# Editing a minibinder against a Leucobacter pentapeptide repeat protein

Target, a pentapeptide repeat-containing protein from Leucobacter sp. OH1287: MSMEKLTRSQVKYMVARARSEKRLVLFQDVDLSGVNLENLDLRKVTFRRVKLYDTVFNRSDLRNATFMDCDLTRANFSFVDARNIHIRWCVFDPERWRVSDTCRLGSCER

Starting binder, 78 residues: MILILRAPEKYREKAIELLMKTLAENLKGKPLPSLSIQQSGNTYTLIVEMEPEVIEALAKEFKKFAEKYGAEVEVIKQ

Folding the sequences together gives this model.
Amino acid sequence: MSMEKLTRSQVKYMVARARSEKRLVLFQDVDLSGVNLENLDLRKVTFRRVKLYDTVFNRSDLRNATFMDCDLTRANFSFVDARNIHIRWCVFDPERWRVSDTCRLGSCER
Amino acid sequence: MILILRAPEKYREKAIELLMKTLAENLKGKPLPSLSIQQSGNTYTLIVEMEPEVIEALAKEFKKFAEKYGAEVEVIKQ
Repeated sequence: MSMEKLTRSQVKYMVARARSEKRLVLFQDVDLSGVNLENLDLRKVTFRRVKLYDTVFNRSDLRNATFMDCDLTRANFSFVDARNIHIRWCVFDPERWRVSDTCRLGSCER
Repeated sequence: MILILRAPEKYREKAIELLMKTLAENLKGKPLPSLSIQQSGNTYTLIVEMEPEVIEALAKEFKKFAEKYGAEVEVIKQ
């Protein structure tokens, strides 16, 4: 059985809906591969058994987010706010995680 | 095995950069058992659970980091 594929717009809607209802923002057993999730407020979102292959999180707020049993191969985490992030049993590319955008401007060399 | 780094928050970016560089050299496509990044006040805490040889590589690099920036490194065997 193939996982349900979600789009950026569906993700934004589901996040907003869950927050308005004061529910846990949970994505479970869905396919978000290749989806652009840049510049989003994804605080306290939980991804459980989600395909996140080649997904782009660049510049998103991932404070207090949790990733469990996810495929994060080729996912991009550049310039995310990762405070209080929890990552368990995930495969990911550490080289795609850059902390500061100012590295492109030369100031991150310190 | 578990490595815990406690550092001043102002060195957060440097600590994460060192973590990711070291993981890139040692993870070799294996799943990451656990990574937690915590912040409380002005203290930044990285908690990593990995295979012993990866934790030893991290500890080597973070010991240098700790000496340079005044951080604390703890390694816990399970």

In the starting model, the binder's second strand paired with the target backbone between N84 and C90, while its first helix lay against target F92, P94, E95, W97 and V99. Below, residues numbered above 80 belong to the target, and all others to the binder. Every structure and outcome here was computed, and no affinity was measured.

## Step 1: R to A at position 12, I to W at position 16

Introducing A12 and W16 may have made the binder less potent than the starting design, which was kept. In the first helix, R12 had made no lasting target contact, while I16 had rested on target V99. Tryptophan may have been too bulky there, but no reliable complex emerged to show it.

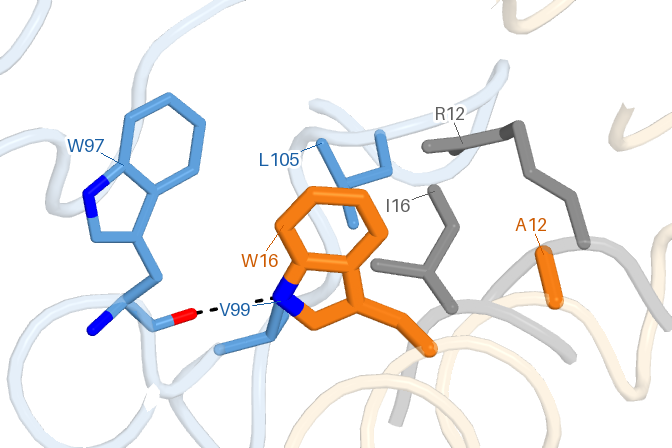
Positions 12 (R to A) and 16 (I to W) with target W97, V99 and L105; close-ups show old side chains gray, new ones orange and target residues blue. In every panel, a dashed line is a polar contact in that particular model; only those that persist from model to model count as bonds in the text.

## Step 2: M to F at position 20, L to T at position 32, S to D at position 34

With F20, T32 and D34, the complex was predicted to be much less stable, and its arrangement was uncertain. Helix residue M20 had nestled against target F92, P94 and W97, strand residue L32 had met F92, and S34 had only grazed the target. A rigid ring and a small polar residue might both suit that hydrophobic patch poorly.

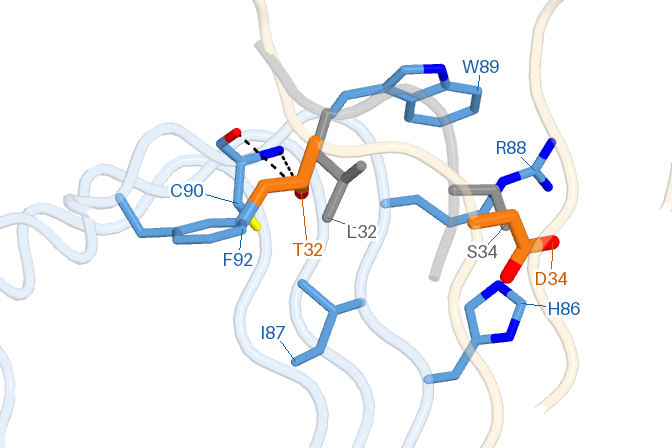
Positions 32 (L to T) and 34 (S to D) with target H86 through C90 and F92.

## Step 3: E to K at position 17, L to K at position 27

Predicted binding strength for the K17 and K27 variant seemed lower than for the best design so far. Helix residue E17 had leaned on target V99, and loop residue L27 on P94. The variant could not be placed reliably, though charged lysines would plausibly cover these nonpolar groups poorly.

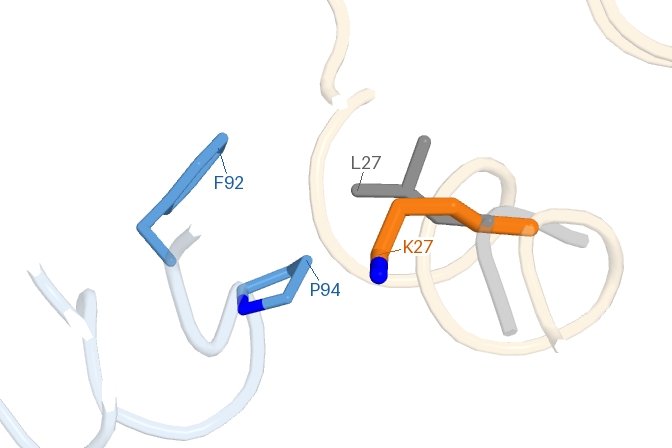
Position 27 (L to K), overlaid on the earlier pose, with target F92 and P94.

## Step 4: R to D at position 12, A to V at position 24

The modelled interface with D12 and V24 was plausibly far less stable, with no dependable binding geometry. A24 had sat against target E95. Branched valine may have crowded that spot or weakened the helix, although the charge reversal at position 12 could also have contributed.

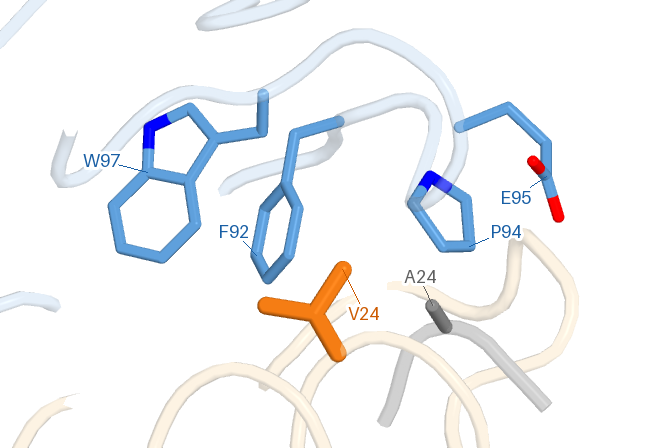
Position 24 (A to V) with target F92, P94, E95 and W97.

## Step 5: M to F at position 20, A to S at position 24, S to D at position 34

Combining F20, S24 and D34 appeared highly detrimental to predicted binding, and left the complex poorly defined. F20 and D34 recurred from step 2, casting suspicion on both without separating them. Flexible methionine may have fitted among the target's rings better than phenylalanine could.

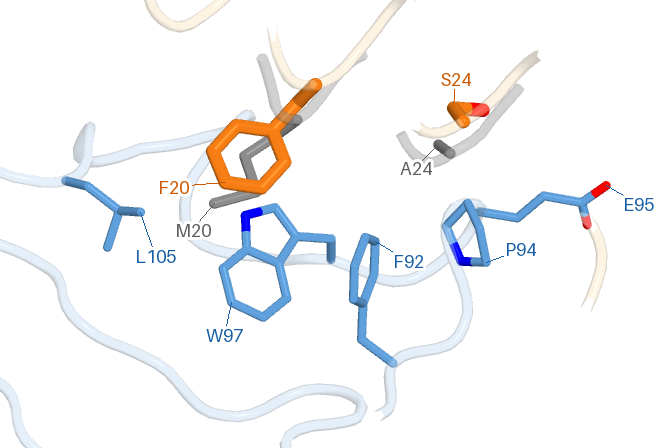
Positions 20 (M to F) and 24 (A to S) with target F92, P94, E95, W97 and L105.

## Step 6: P to F at position 33, S to G at position 34

F33 and G34 were predicted to make the binder much more potent, and both were carried forward. F33 kept the backbone hydrogen bond to target W89, though not proline's side-chain packing, while G34 only brushed I87 and R88. Elsewhere, binder E13 gained contact with target S100, and L27 with F92. Removing proline and adding flexible glycine may have let the strand settle more comfortably.

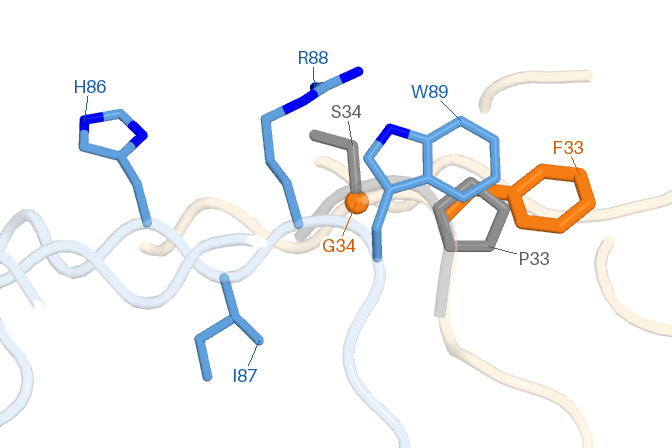
Positions 33 (P to F) and 34 (S to G) with target H86, I87, R88 and W89.

## Step 7: E to W at position 17, P to I at position 31

With W17 and I31, the complex was expected to be far less stable, and no trustworthy model was obtained. E17 had by then only skimmed target V99, whereas P31 had rested on V91. Proline's rigidity may have shaped the loop entering the paired strand.

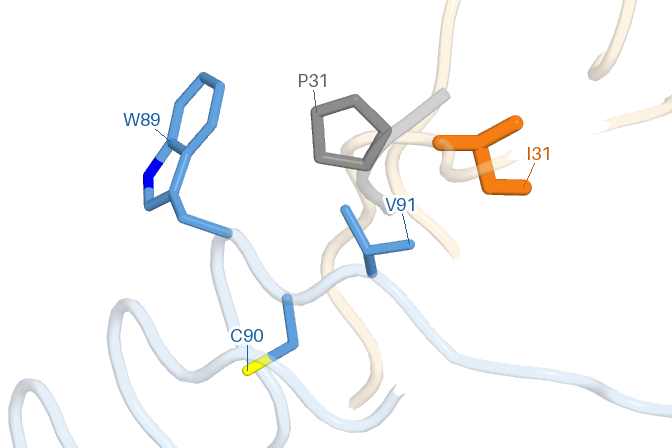
Position 31 (P to I), overlaid on the earlier pose, with target W89, C90 and V91.

## Step 8: L to I at position 32, K to R at position 63, Q to N at position 78

Computed binding strength with I32, R63 and N78 seemed higher, making this the best design so far. Like leucine, I32 met target F92 and formed backbone hydrogen bonds with W89 and C90. Positions 63 and 78 stayed off the target, and binder E13 lost its S100 contact. Isoleucine's preference for strands may have helped, but the contacts did not explain the gain.

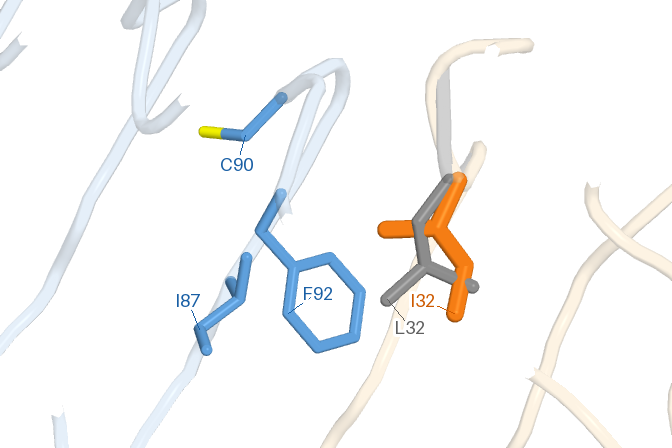
Position 32 (L to I) with target I87, C90 and F92.

## Step 9: Q to E at position 38, N to D at position 42

The modelled interface with E38 and D42 was plausibly about as stable as before, and neither edit was kept. Strand position 38 only grazed target N84 and H86 in either form, and loop position 42 made no persistent contact. These peripheral sites apparently tolerated negative charge.

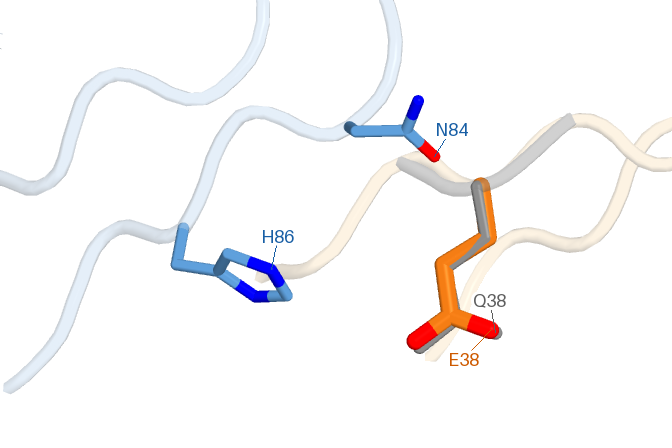
Position 38 (Q to E) with target N84 and H86.

## Step 10: E to M at position 13, L to H at position 35

M13 and H35 together appeared very harmful to predicted binding, leaving the binder's placement uncertain. E13 had touched target V99, while L35 had met I87 through both backbone and side chain. Polar histidine may have been a poor partner for that isoleucine.

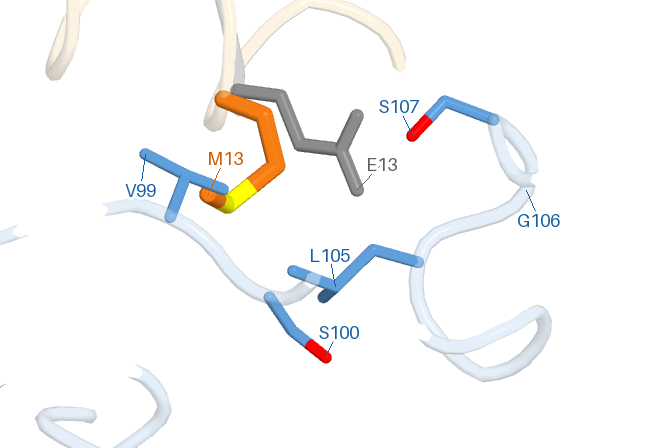
Position 13 (E to M), overlaid on the earlier pose, with target V99, S100, L105, G106 and S107.

## Step 11: S to N at position 36, Q to K at position 38

N36 and K38 may have lowered the binder's predicted potency. S36 had hydrogen-bonded to target H86, whereas asparagine merely lay against it, and K38 only brushed N84. Neighbouring Q39 lost its backbone hydrogen bond to target N84, suggesting that this end of the strand had loosened.

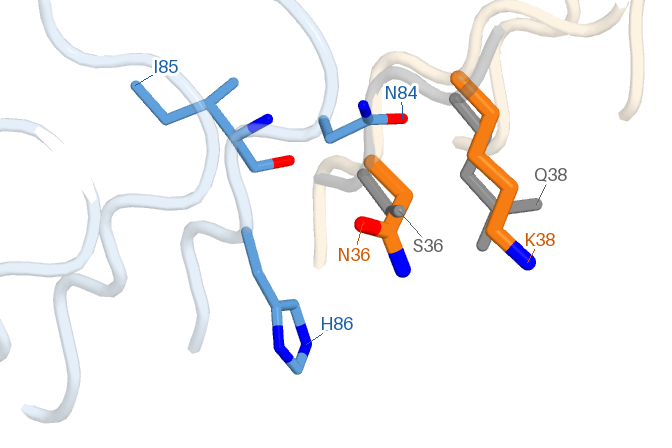
Positions 36 (S to N) and 38 (Q to K) with target N84, I85 and H86.

## Step 12: E to K at position 13, F to Y at position 33, Q to E at position 39

With K13, Y33 and E39, the complex was predicted to be less stable. K13 reached target D101 as well as V99, Y33 added packing against W89, and E39 formed a salt bridge with R83. Position 39 lost its backbone hydrogen bond to N84, however, which may have outweighed these additions.

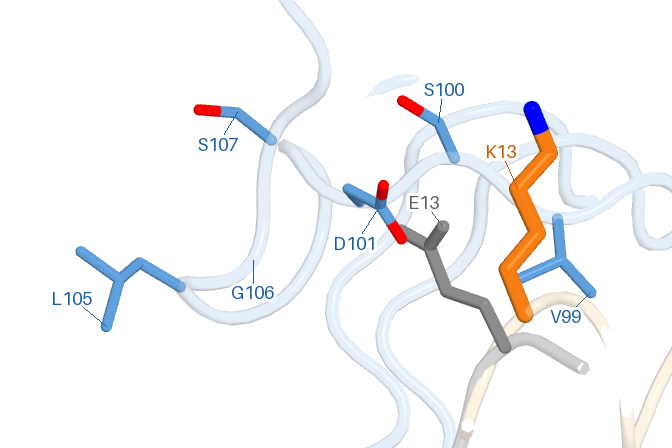
Position 13 (E to K) with target V99, S100, D101, L105, G106 and S107.

## Step 13: Y to V at position 44, M to N at position 50

Predicted binding strength with V44 and N50 seemed higher than for the best design so far, and both were retained. Neither position, in the binder's third strand, held a steady target contact before or after. Any benefit was presumably indirect, perhaps through the binder's own fold.

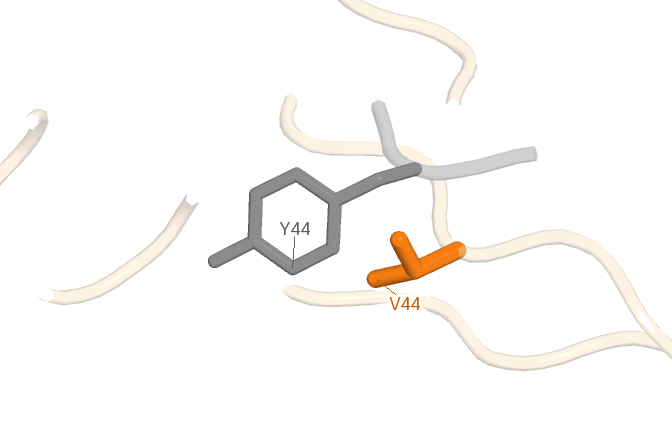
Position 44 (Y to V), with no target residue near enough to draw.

## Step 14: L to R at position 23, E to A at position 49

The modelled interface with R23 and A49 was plausibly much less stable, and its geometry was unresolved. Helix residue L23 had covered target P94, and third-strand E49 had formed a salt bridge with R88. The edits put a charge at a hydrophobic contact and removed a complementary one, either of which could have been costly.

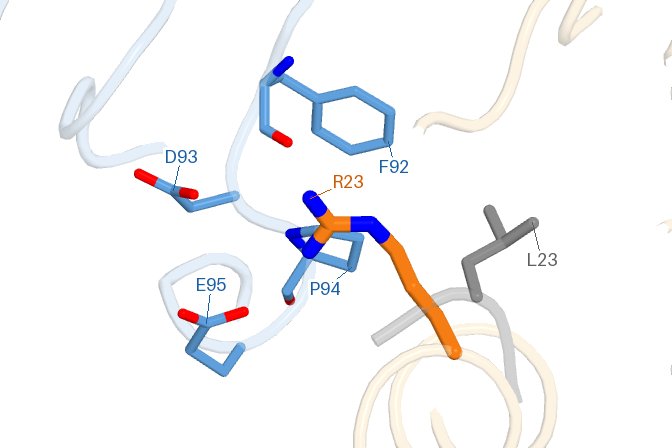
Position 23 (L to R), overlaid on the earlier pose, with target F92 through E95.

## Step 15: I to R at position 16, P to Q at position 31

R16 and Q31 appeared strongly detrimental to predicted binding. R16 still touched target V99 and added hydrogen bonds to S100 and the backbone of W97 and R98. Q31 bonded to the W89 backbone and lay along W89 through V91. Yet binder E13 lost contact with V99, and I37 with W97, so the new polar bonds may have come at the expense of nonpolar packing.

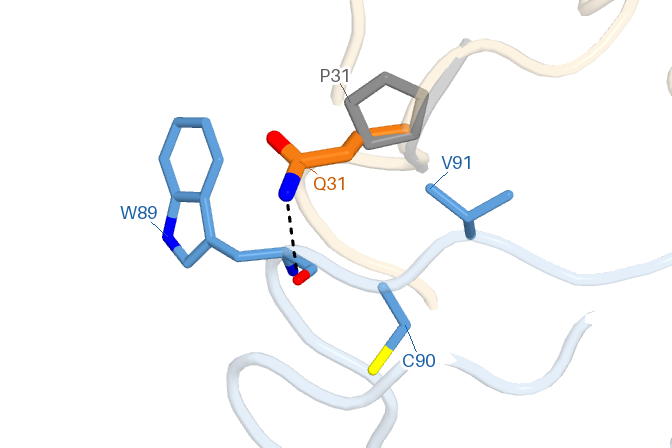
Position 31 (P to Q) with target W89, C90 and V91.

## Step 16: L to M at position 23, L to M at position 35

M23 and M35 may have rendered the modelled binder less potent. Both kept their earlier contacts and reached further, M23 to target F92 and M35 to F92 and W97, while binder S36 gained packing against H86. The contacts did not explain the decline, though methionine's flexibility may make it costlier than leucine to hold in place.

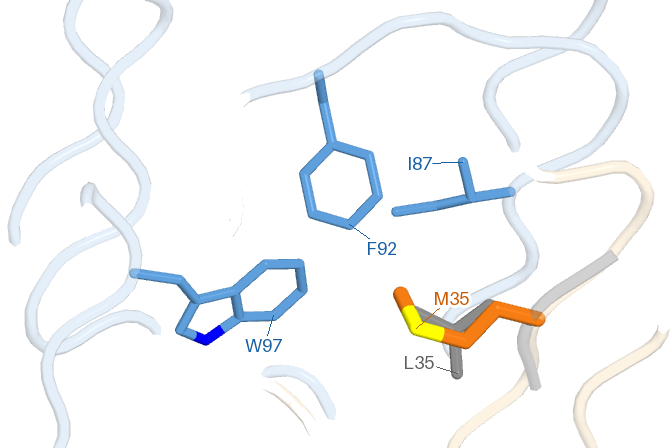
Position 35 (L to M) with target I87, F92 and W97.

## Step 17: E to D at position 17, I to A at position 37

With D17 and A37, the complex was expected to be far less stable. Position 17 still only grazed target V99. A37 kept the backbone bonds to N84 and I85 but gave up isoleucine's packing against I85 and W97. Binder Q39 also lost contact with R83, although S36 gained packing against H86. Backbone pairing was apparently insufficient without a side chain filling the adjacent hydrophobic space.

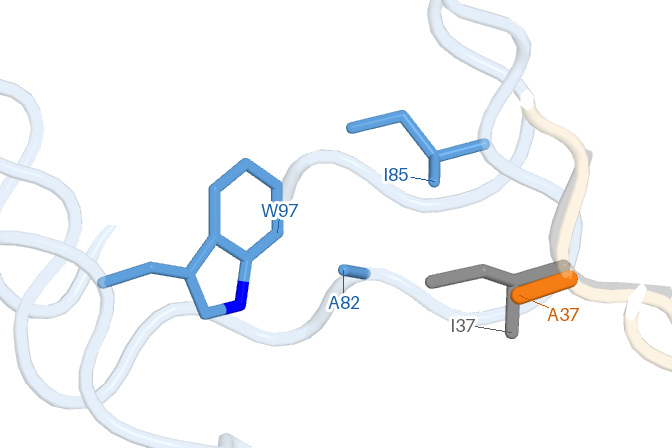
Position 37 (I to A) with target A82, I85 and W97.

## Step 18: K to H at position 30, P to R at position 31

Computed binding strength for the H30 and R31 variant seemed lower than for the best design so far. Where K30 had only skimmed target V91, H30 hydrogen-bonded to D93 and the F92 backbone, and binder E17 regained packing on V99. R31, however, lost proline's close contact with V91, which may have offset those additions.

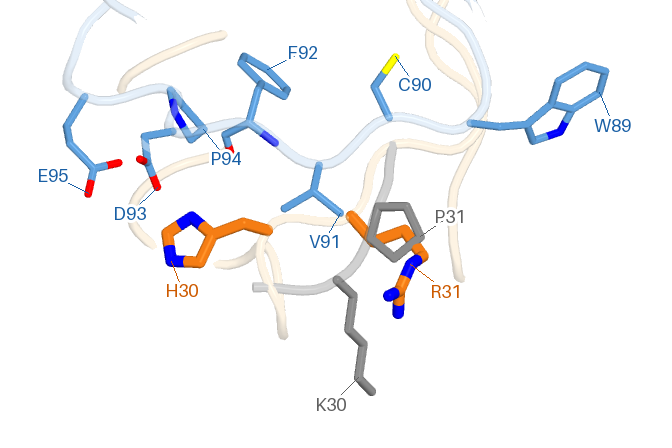
Positions 30 (K to H) and 31 (P to R) with target W89 through E95.

## Step 19: I to V at position 32, E to W at position 49

The modelled interface with V32 and W49 was plausibly much less stable. V32 preserved isoleucine's contacts, whereas W49 exchanged the salt bridge with target R88 for packing against R88 and W89. Together with step 14, this suggested that the charge pair mattered, although neither step isolated it.

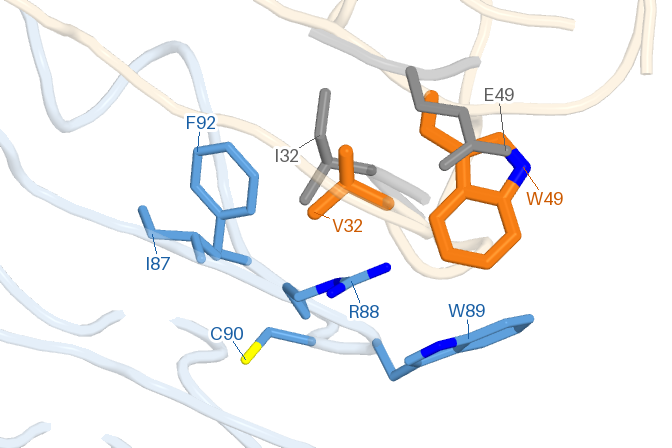
Positions 32 (I to V) and 49 (E to W) with target I87 through C90 and F92.

## The final design and what the target favors

The best design overall came from step 13 and combined I32, F33, G34, V44, N50, R63 and N78. Its interface was modelled with confidence, and its predicted binding was far better than at the start.

Final binder: MILILRAPEKYREKAIELLMKTLAENLKGKPIFGLSIQQSGNTVTLIVENEPEVIEALAKEFRKFAEKYGAEVEVIKN

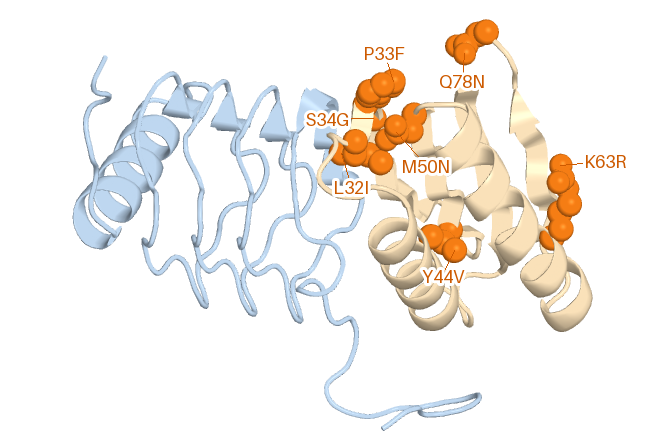
The whole final complex, with the target pale blue, the binder pale orange and side chains differing from the start as orange spheres.

The predictions favored a binder strand paired with the target backbone from N84 to C90 and backed by branched hydrophobic side chains: I32 against target F92, L35 against I87, and I37 against I85 and W97. The largest gain came with F33 and G34 together, and F33 lay against target W89 in the final model. Q39 secured one end of the strand at target R83 and N84, P31 met V91 at the other, and acidic E49 paired with R88. On the helix, the models favored nonpolar I16 against target V99, M20 against F92, P94 and W97, and L23 against P94.

Since edits always came in groups, individual preferences remained inferences. The predictions argued against charging or enlarging the helix's hydrophobic contacts, shrinking I37, replacing P31 or removing the charge of E49. They also argued against adding polar contacts at the cost of existing packing or backbone hydrogen bonds.